The starting design was a nanobody directed at a bacterial DUF6985 domain-containing protein.

Target sequence: MNKQKINVWGRDFELDVVYDCYEGEEVLSTQREALERFLTMPILISDSKKAVENYCLNRNSDEIGAQSVENIFKYVIPKSLYIQRTADDSRVVALMCAYKFDVDNGIAVVFKNERFDRVGTQNIIL

Starting nanobody: DVQLQASGGGSVQAGGSLRLSCVASQNKFQISYSGWYRQVPGSQRERVALIKKKNNEFAGSVEGRFTISRDNAKNSIYLQMNNLKPEDSAVYYCRALGDLNYWGQGTQVTVSS

A model of the two together, with the target as the first chain:
């Protein structure tokens, strides 16, 4: 089991690193490179905070009861880094989070080729 | 370490039914985002069905024909496939995604016209 210490939006977490890897096969070199590059760019995670706050407000403003998210960790808890298996050599990393208002689907914060890509349910990356 | 074993594949005529089973080897670990995928040669695995806490999710092409269930006491998930069509022919793989990502070894489903 592989764990990685990562600062997410100002708080330190010890996150599982989860590779999408088929039974009996090895992790792809592109997946290893995806994680390696991602870890050298902590700005990617920090810059994603506003997008995640907006996602929460767009979906659950009534439950939040405010115009802004004062403490993102009341609603969103990082759990793992998911390293997608790709056929096209793209490097895709997702920060997989529990979401208070959607226990079935959670939140995925997706980064592609060392750029923020999108926020959505975890289904968008699975 | 968790191992997944899929079974229940086989050959059937179009319109027939099959029930796939997938057994996880570890005691009582909660499986998050568990389900079934399928793969035809030369393609990537496509998602068929996911078990969720409130509502299960299905690929549009199988909606209404397949159902998915979980038996936590047996550490198992099942895919009931009804009204099978030749385009459902594939190797079916179960998956468990939580703290780690596990795939089963697949079970062949062949539907003849």
């Amino acid at each position: 089991m592989n764990k990685q210490k990562i600062n997410v939006w100002g708080r330190d977490f010890e996150l599982d690193v989860v590779y999408d890897c088929y039974e009996g096969e090895e992790v792809l070199s592109t997946q290893r490179e995806a994680l390696e590059r991602f870890l050298t760019m902590p700005i990617l995670i920090s810059d994603s905070k506003k997008a995640v706050e907006n996602y929460c407000l767009n979906r659950n403003s009534d439950e939040i009861g405010a115009q802004s998210v004062e403490n993102i960790f009341k609603y969103v808890i990082p759990k793992s880094l998911y390293i997608q298996r790709t056929a096209d050599d793209s490097r895709v990393v997702a920060l997989m989070c529990a979401y208070k208002f959607d226990v079935d689907n959670g939140i995925a914060v997706v980064f592609k080729n060392e750029r923020f890509d999108r926020v959505g349910t975890q289904n968008i990356i699975l | 370490d968790v191992q997944l074993q899929a079974s229940g594949g086989g050959s059937v005529q179009a319109g027939g039914s099959l029930r796939l089973s997938c057994v996880a080897s570890q005691n009582k670990f909660q499986i998050s985002y568990s389900g079934w995928y399928r793969q035809v040669p030369g393609s990537q695995r496509e998602r068929v069905a996911l078990i969720k806490k409130k509502n299960n999710e299905f690929a549009g092409s199988v909606e209404g024909r397949f159902t998915i269930s979980r038996d936590n006491a047996k550490n198992s998930i099942y895919l009931q496939m009804n009204n099978l069509k030749p385009e459902d022919s594939a190797v079916y793989y179960c998956r468990a995604l939580g703290d780690l990502n596990y795939w089963g070894q697949g079970t062949q489903v062949t539907v003849s016209s």

Residues are numbered sequentially along each chain, not by an antibody scheme. Every structure and binding outcome here was computed, and none was tested by experiment.

The nanobody's CDR2 lay against a target loop, where the backbones of K53, K54 and N55 hydrogen-bonded to the target's D104. In CDR1, Y33 bridged that loop and the target's Q122 and L126, while the binder's R47 and E57 bonded to the target's N123. On another patch, the binder's R95, N101 and W103 converged on the target's D20, and its L97 rested against the target's Y82 and L126.

In the first mutant, after D99→Y, predicted affinity for the target was much lower. The binder's D99, in CDR3, had only grazed the target's M1, D16 and V18, yet with tyrosine there the complex could not be modelled reliably. The ring may have been too bulky, though such faint contacts explained little. The starting design remained the running best.

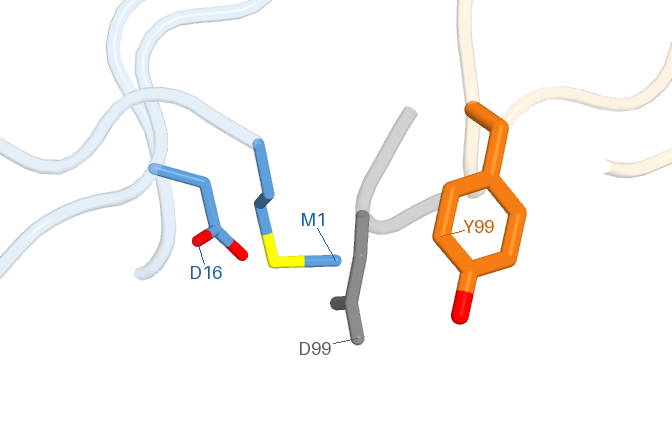
D99→Y laid onto the earlier pose near the target's M1 and D16, with the old side chain gray, the new one orange and target residues blue. Here and below, any dashes link polar atoms that lie close in one sampled model; the description keeps to bonds found in a majority of the models.

The CDR3 replacements L100→V and N101→Y together appeared to compromise predicted binding severely. The binder's L100 had brushed the target's V18, and N101 had hydrogen-bonded to the target's D20. No dependable pose emerged. Tyrosine might have crowded the polar groups around D20, but the effects of the two replacements could not be separated.

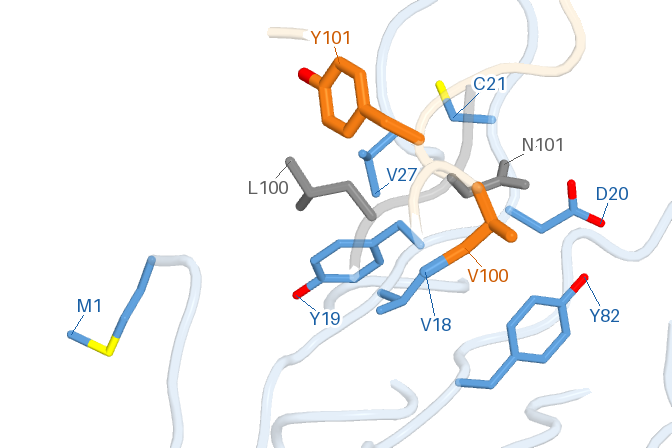
N101→Y and L100→V near the target's V18, Y19, D20 and C21.

With K52→E in CDR2, the computed verdict on binding was far worse. The lysine had lain against the target's D104 and hydrogen-bonded to its N105, whereas the mutant found no convincing placement. Glutamate probably brought a repelling negative charge too close to D104.

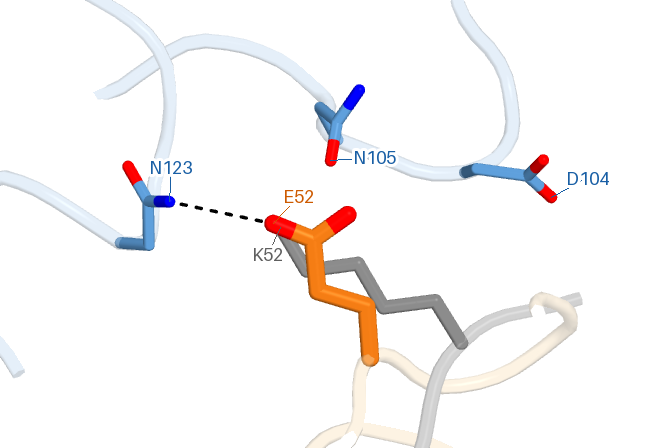
K52→E beside the target's D104, N105 and N123.

Pairing Y33→E with N101→D seemed to diminish predicted affinity sharply. The binder's Y33 had bonded to the target's Q122 and the backbone of D104 and N105, with its ring against N105, Q122 and L126. Its N101 had bonded to the target's D20. The mutant's position was uncertain, and either losing the ring or adding acids near target aspartates could have been responsible.

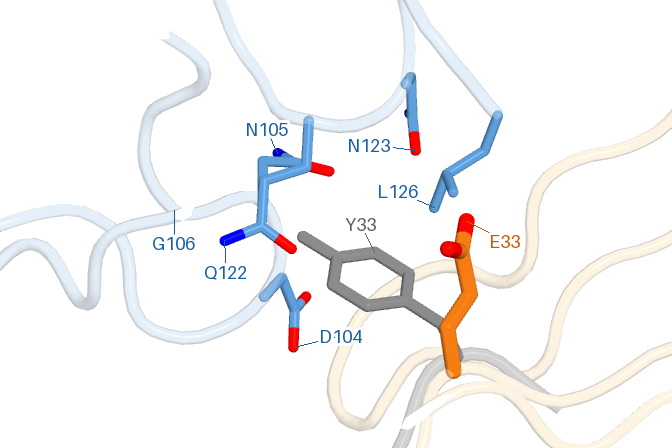
Y33→E laid onto the earlier pose among the target's D104, N105, Q122 and L126.

L50→K, N55→Y and D99→S, placed together in the running best, shifted modelled binding very unfavorably. The binder's L50 had skimmed the target's N123 and its D99 had made only glancing contacts, while the N55 backbone had bonded to the target's D104. Without a trustworthy pose, no single replacement could be blamed.

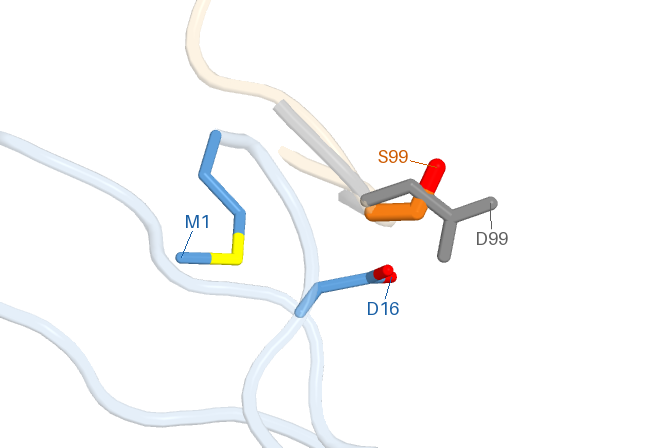
D99→S near the target's M1 and D16.

After E57→D in CDR2 and N101→S in CDR3, predicted affinity was higher. Both side chains became shorter but kept their hydrogen bonds, D57 to the target's N123 and S101 to the target's D20. The binder's L97 lost touch with the target's Y82. Shorter side chains can make the same bond while giving up less freedom of motion, which may have helped at either position. Both replacements were carried forward as the new running best.

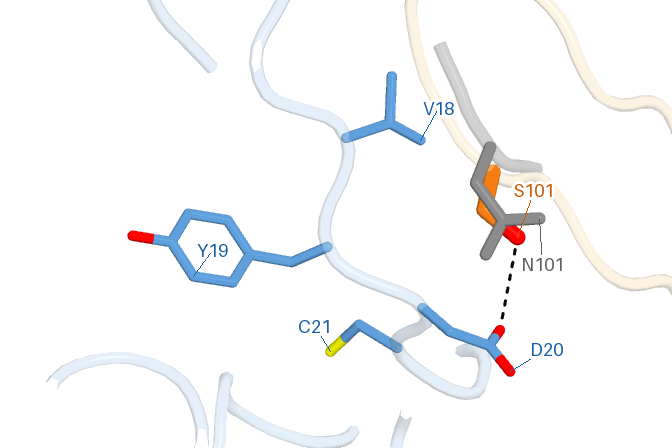
N101→S beside the target's V18, Y19, D20 and C21.

K28→I in CDR1 appeared to weaken predicted binding. Neither residue had a lasting contact with the target. Elsewhere the binder gained some packing, but K52 and D57 lost their hydrogen bonds to the target's N123, and the K53 backbone lost its bond to the target's D104. The effect was presumably indirect, perhaps through loop shape or overall charge.

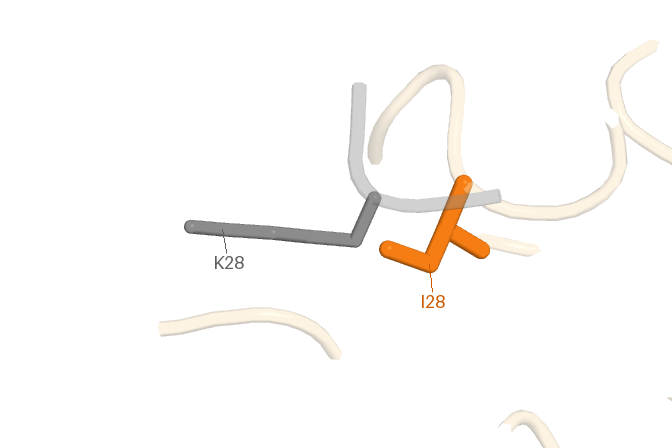
K28→I, with no target residue close enough to be drawn.

For N55→D in CDR2, the computed verdict was much weaker binding. The asparagine's backbone had bonded to the target's D104, but the aspartate made no stable contact, and the binder's K53 and K54 lost their backbone bonds to D104 too. New contacts elsewhere did not compensate. Because asparagine and aspartate are nearly the same size, charge repulsion was the likely cause.

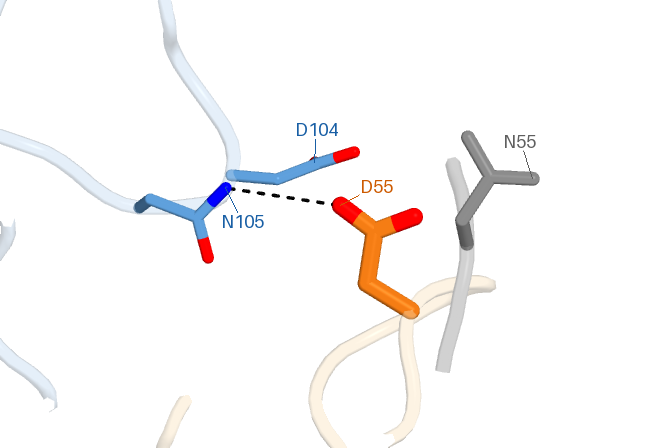
N55→D beside the target's D104 and N105.

The combination of N55→Y, L97→K and G98→S seemed to reduce predicted affinity greatly. The binder's N55 had bonded to the target's D104, L97 had leaned on the target's L126, and G98 had just reached the target's V18. No reliable complex was obtained. Bulk in CDR2, charge at a hydrophobic contact and lost glycine flexibility were all possible causes.

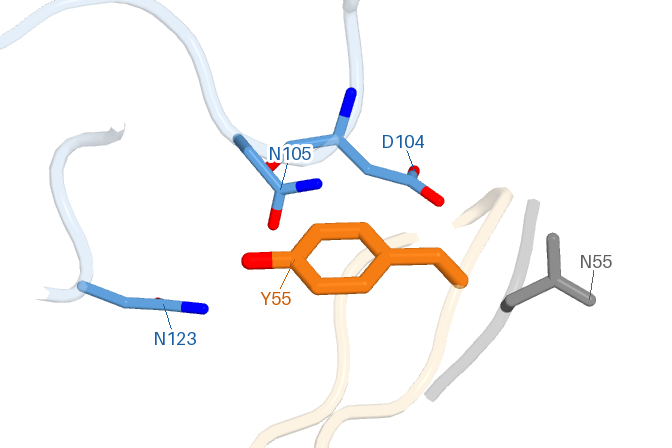
N55→Y laid onto the earlier pose near the target's D104, N105 and N123.

K53→H, placed in CDR2 of the running best, shifted modelled binding unfavorably. Like the lysine, the histidine sat against the target's V103 and kept the backbone bond to its D104, so the contacts did not explain the decline. Histidine is mostly uncharged at neutral pH and may have offered less attraction to this acidic loop.

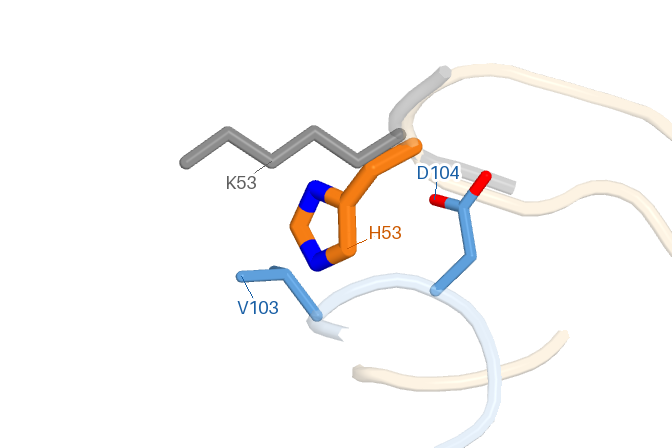
K53→H beside the target's V103 and D104.

After K53→H, R95→K and L97→R together, predicted affinity was far lower. The binder's R95 had formed a salt bridge with the target's D20 and a hydrogen bond to its Y82, while L97 had covered the target's L126. The mutant could not be placed with confidence. K53→H alone had cost less, which implicated the CDR3 pair: lysine lacks arginine's broad bonding head, and arginine is a poor stand-in for a hydrophobic leucine.

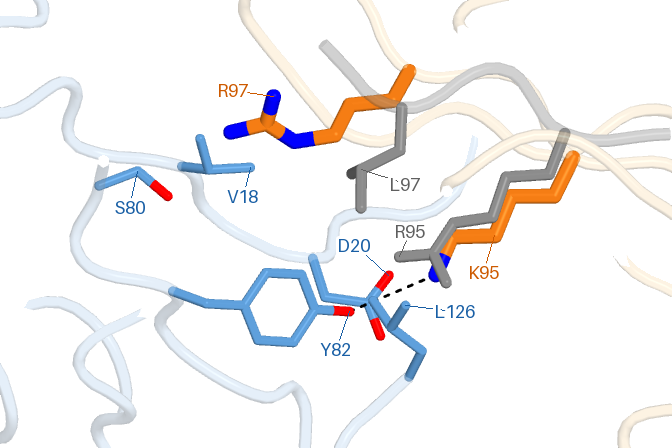
L97→R and R95→K near the target's D20, Y82 and L126.

K52→R appeared to impair predicted binding. The lysine had bonded to the target's N105 and N123. Arginine kept N123 and the packing against the target's D104, but exchanged the N105 bond for one to the D104 backbone, and the binder's D57 let go of N123. The larger head group may have disturbed this network despite preserving the charge.

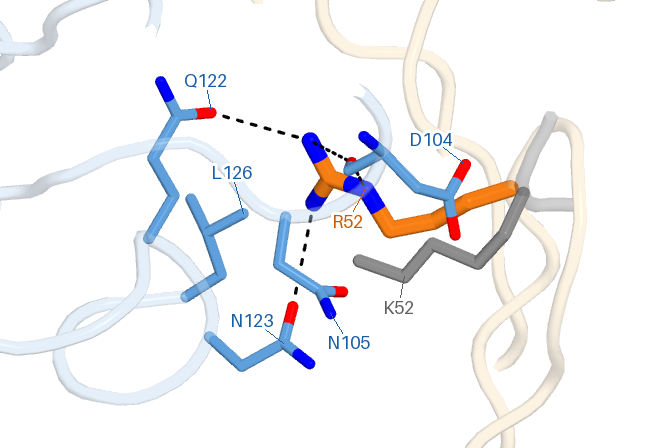
K52→R among the target's D104, N105, Q122 and N123.

With K54→R, N55→S and L100→G, the computed verdict was improved binding. The binder's S55 kept the backbone bond to the target's D104 and added further hydrogen bonding to it. R54 still held D104 but no longer lay against the target's V103, G100 grazed the target's V18 as leucine had, and L97 regained the target's Y82. A small hydroxyl group plausibly suited the D104 carboxylate, although serine's contribution was not isolated. All three replacements entered the running best.

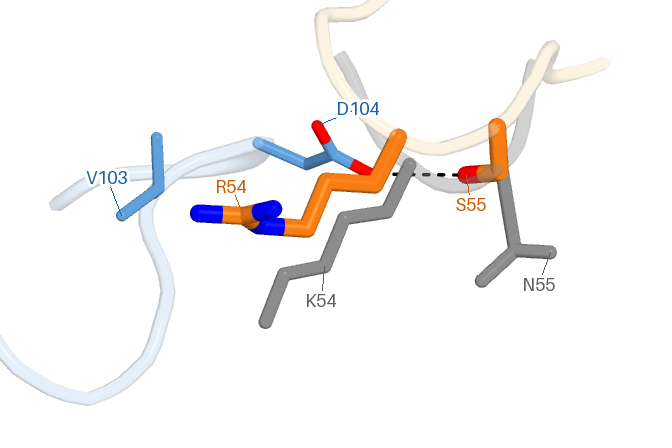
K54→R and N55→S beside the target's V103 and D104.

K52→H together with L97→R seemed to diminish predicted affinity steeply. The binder's K52 had bonded to the target's N105 and N123, and L97 had nestled against the target's Y82 and L126. The model offered no credible pose. Every mutant with a charge at position 97 had fared badly, though always alongside other replacements.

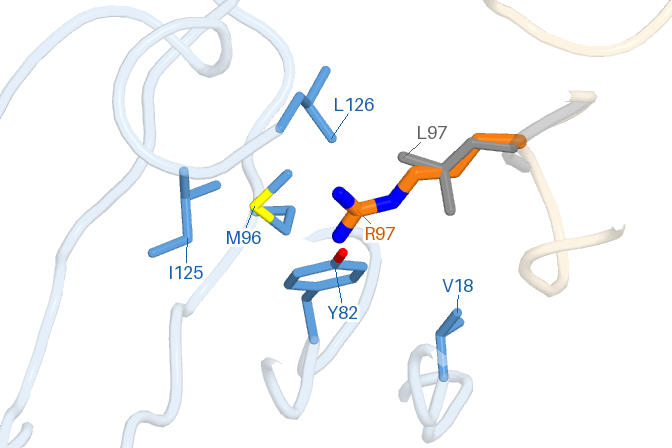
L97→R laid onto the earlier pose near the target's V18, Y82 and L126.

R95→Y, placed in CDR3 of the running best, shifted modelled binding strongly for the worse. The arginine had engaged both D20 and Y82 of the target, and without it no clear binding position was found. Tyrosine cannot form a salt bridge, so this lone replacement suggested that the charged link to D20 was an anchor.

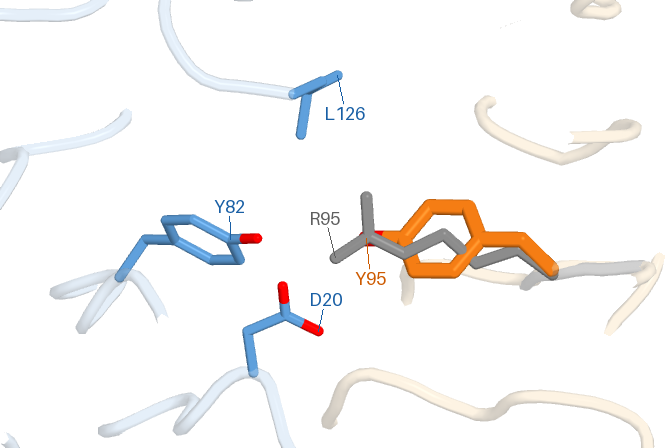
R95→Y laid onto the earlier pose beside the target's D20, Y82 and L126.

After K52→S and R54→K in CDR2, predicted affinity was about the same. Serine gave up the lysine's bonds to the target's N105 and N123 but bonded to its D104, while the binder's Y33 made new contacts with N105 and N123. K54 held D104 just as arginine had. Position 52 therefore seemed able to do without a positive charge, at least in this pairing. The running best was unchanged.

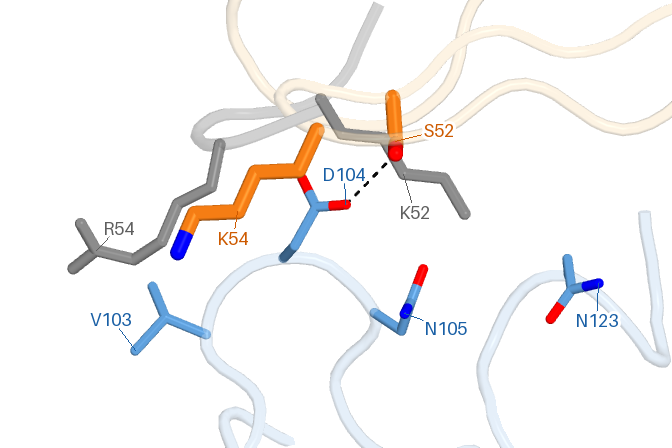
K52→S and R54→K near the target's V103, D104, N105 and N123.

S32→K in CDR1 appeared to boost predicted binding. The serine had made no persistent contact, and the lysine only brushed the target's Q122, too little to explain the gain. Extra positive charge near an acidic surface may have helped. The replacement was kept.

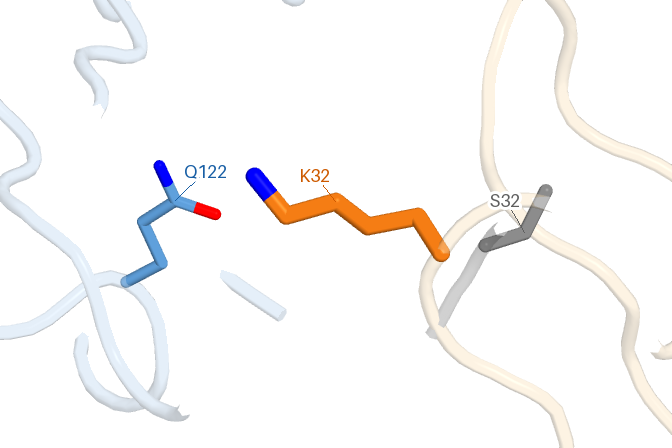
S32→K near the target's Q122.

That mutant was the best design overall, carrying S32→K, K54→R, N55→S, E57→D, L100→G and N101→S. Its interface was modelled with confidence, and its predicted binding was far better than that of the starting design.

Final nanobody: DVQLQASGGGSVQAGGSLRLSCVASQNKFQIKYSGWYRQVPGSQRERVALIKKRSNDFAGSVEGRFTISRDNAKNSIYLQMNNLKPEDSAVYYCRALGDGSYWGQGTQVTVSS

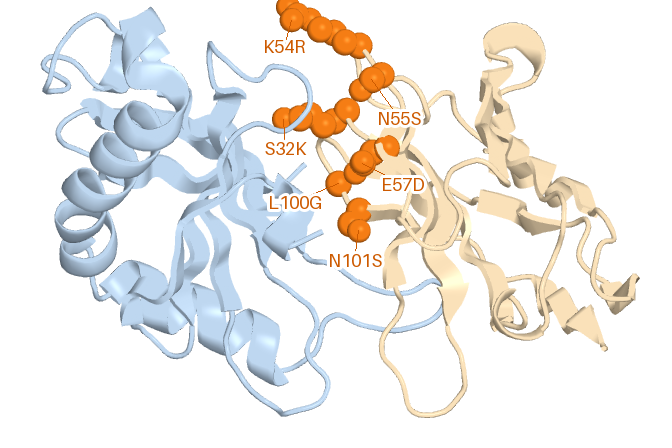
The whole final complex, with the target pale blue, the binder pale orange and the side chains that differ from the start as orange spheres.

The predictions favored a binder that held both of the target's aspartates, D20 and D104, together with the surface around Q122, N123 and L126. At D20, they favored arginine at binder position 95, supported by W103 and a small polar side chain such as serine at 101. At D104, they favored backbone bonds from binder positions 53 to 55, with lysine at 53, arginine or lysine at 54 and serine at 55. Position 52 suited lysine, or serine when paired with K54. Between these patches, the best design retained aromatic Y33 and hydrophobic L97 against the target's L126, with R47 and D57 bonding to the target's N123, and it benefited from lysine at 32.

The predictions disfavored acids at binder positions 52 and 55, arginine at 52, histidine at 53, tyrosine at 95 or 99, and isoleucine at 28, even though that position lay outside the interface. Charges at 33 or 97 and tyrosine at 55 or 101 also looked risky, but that evidence came only from combined replacements.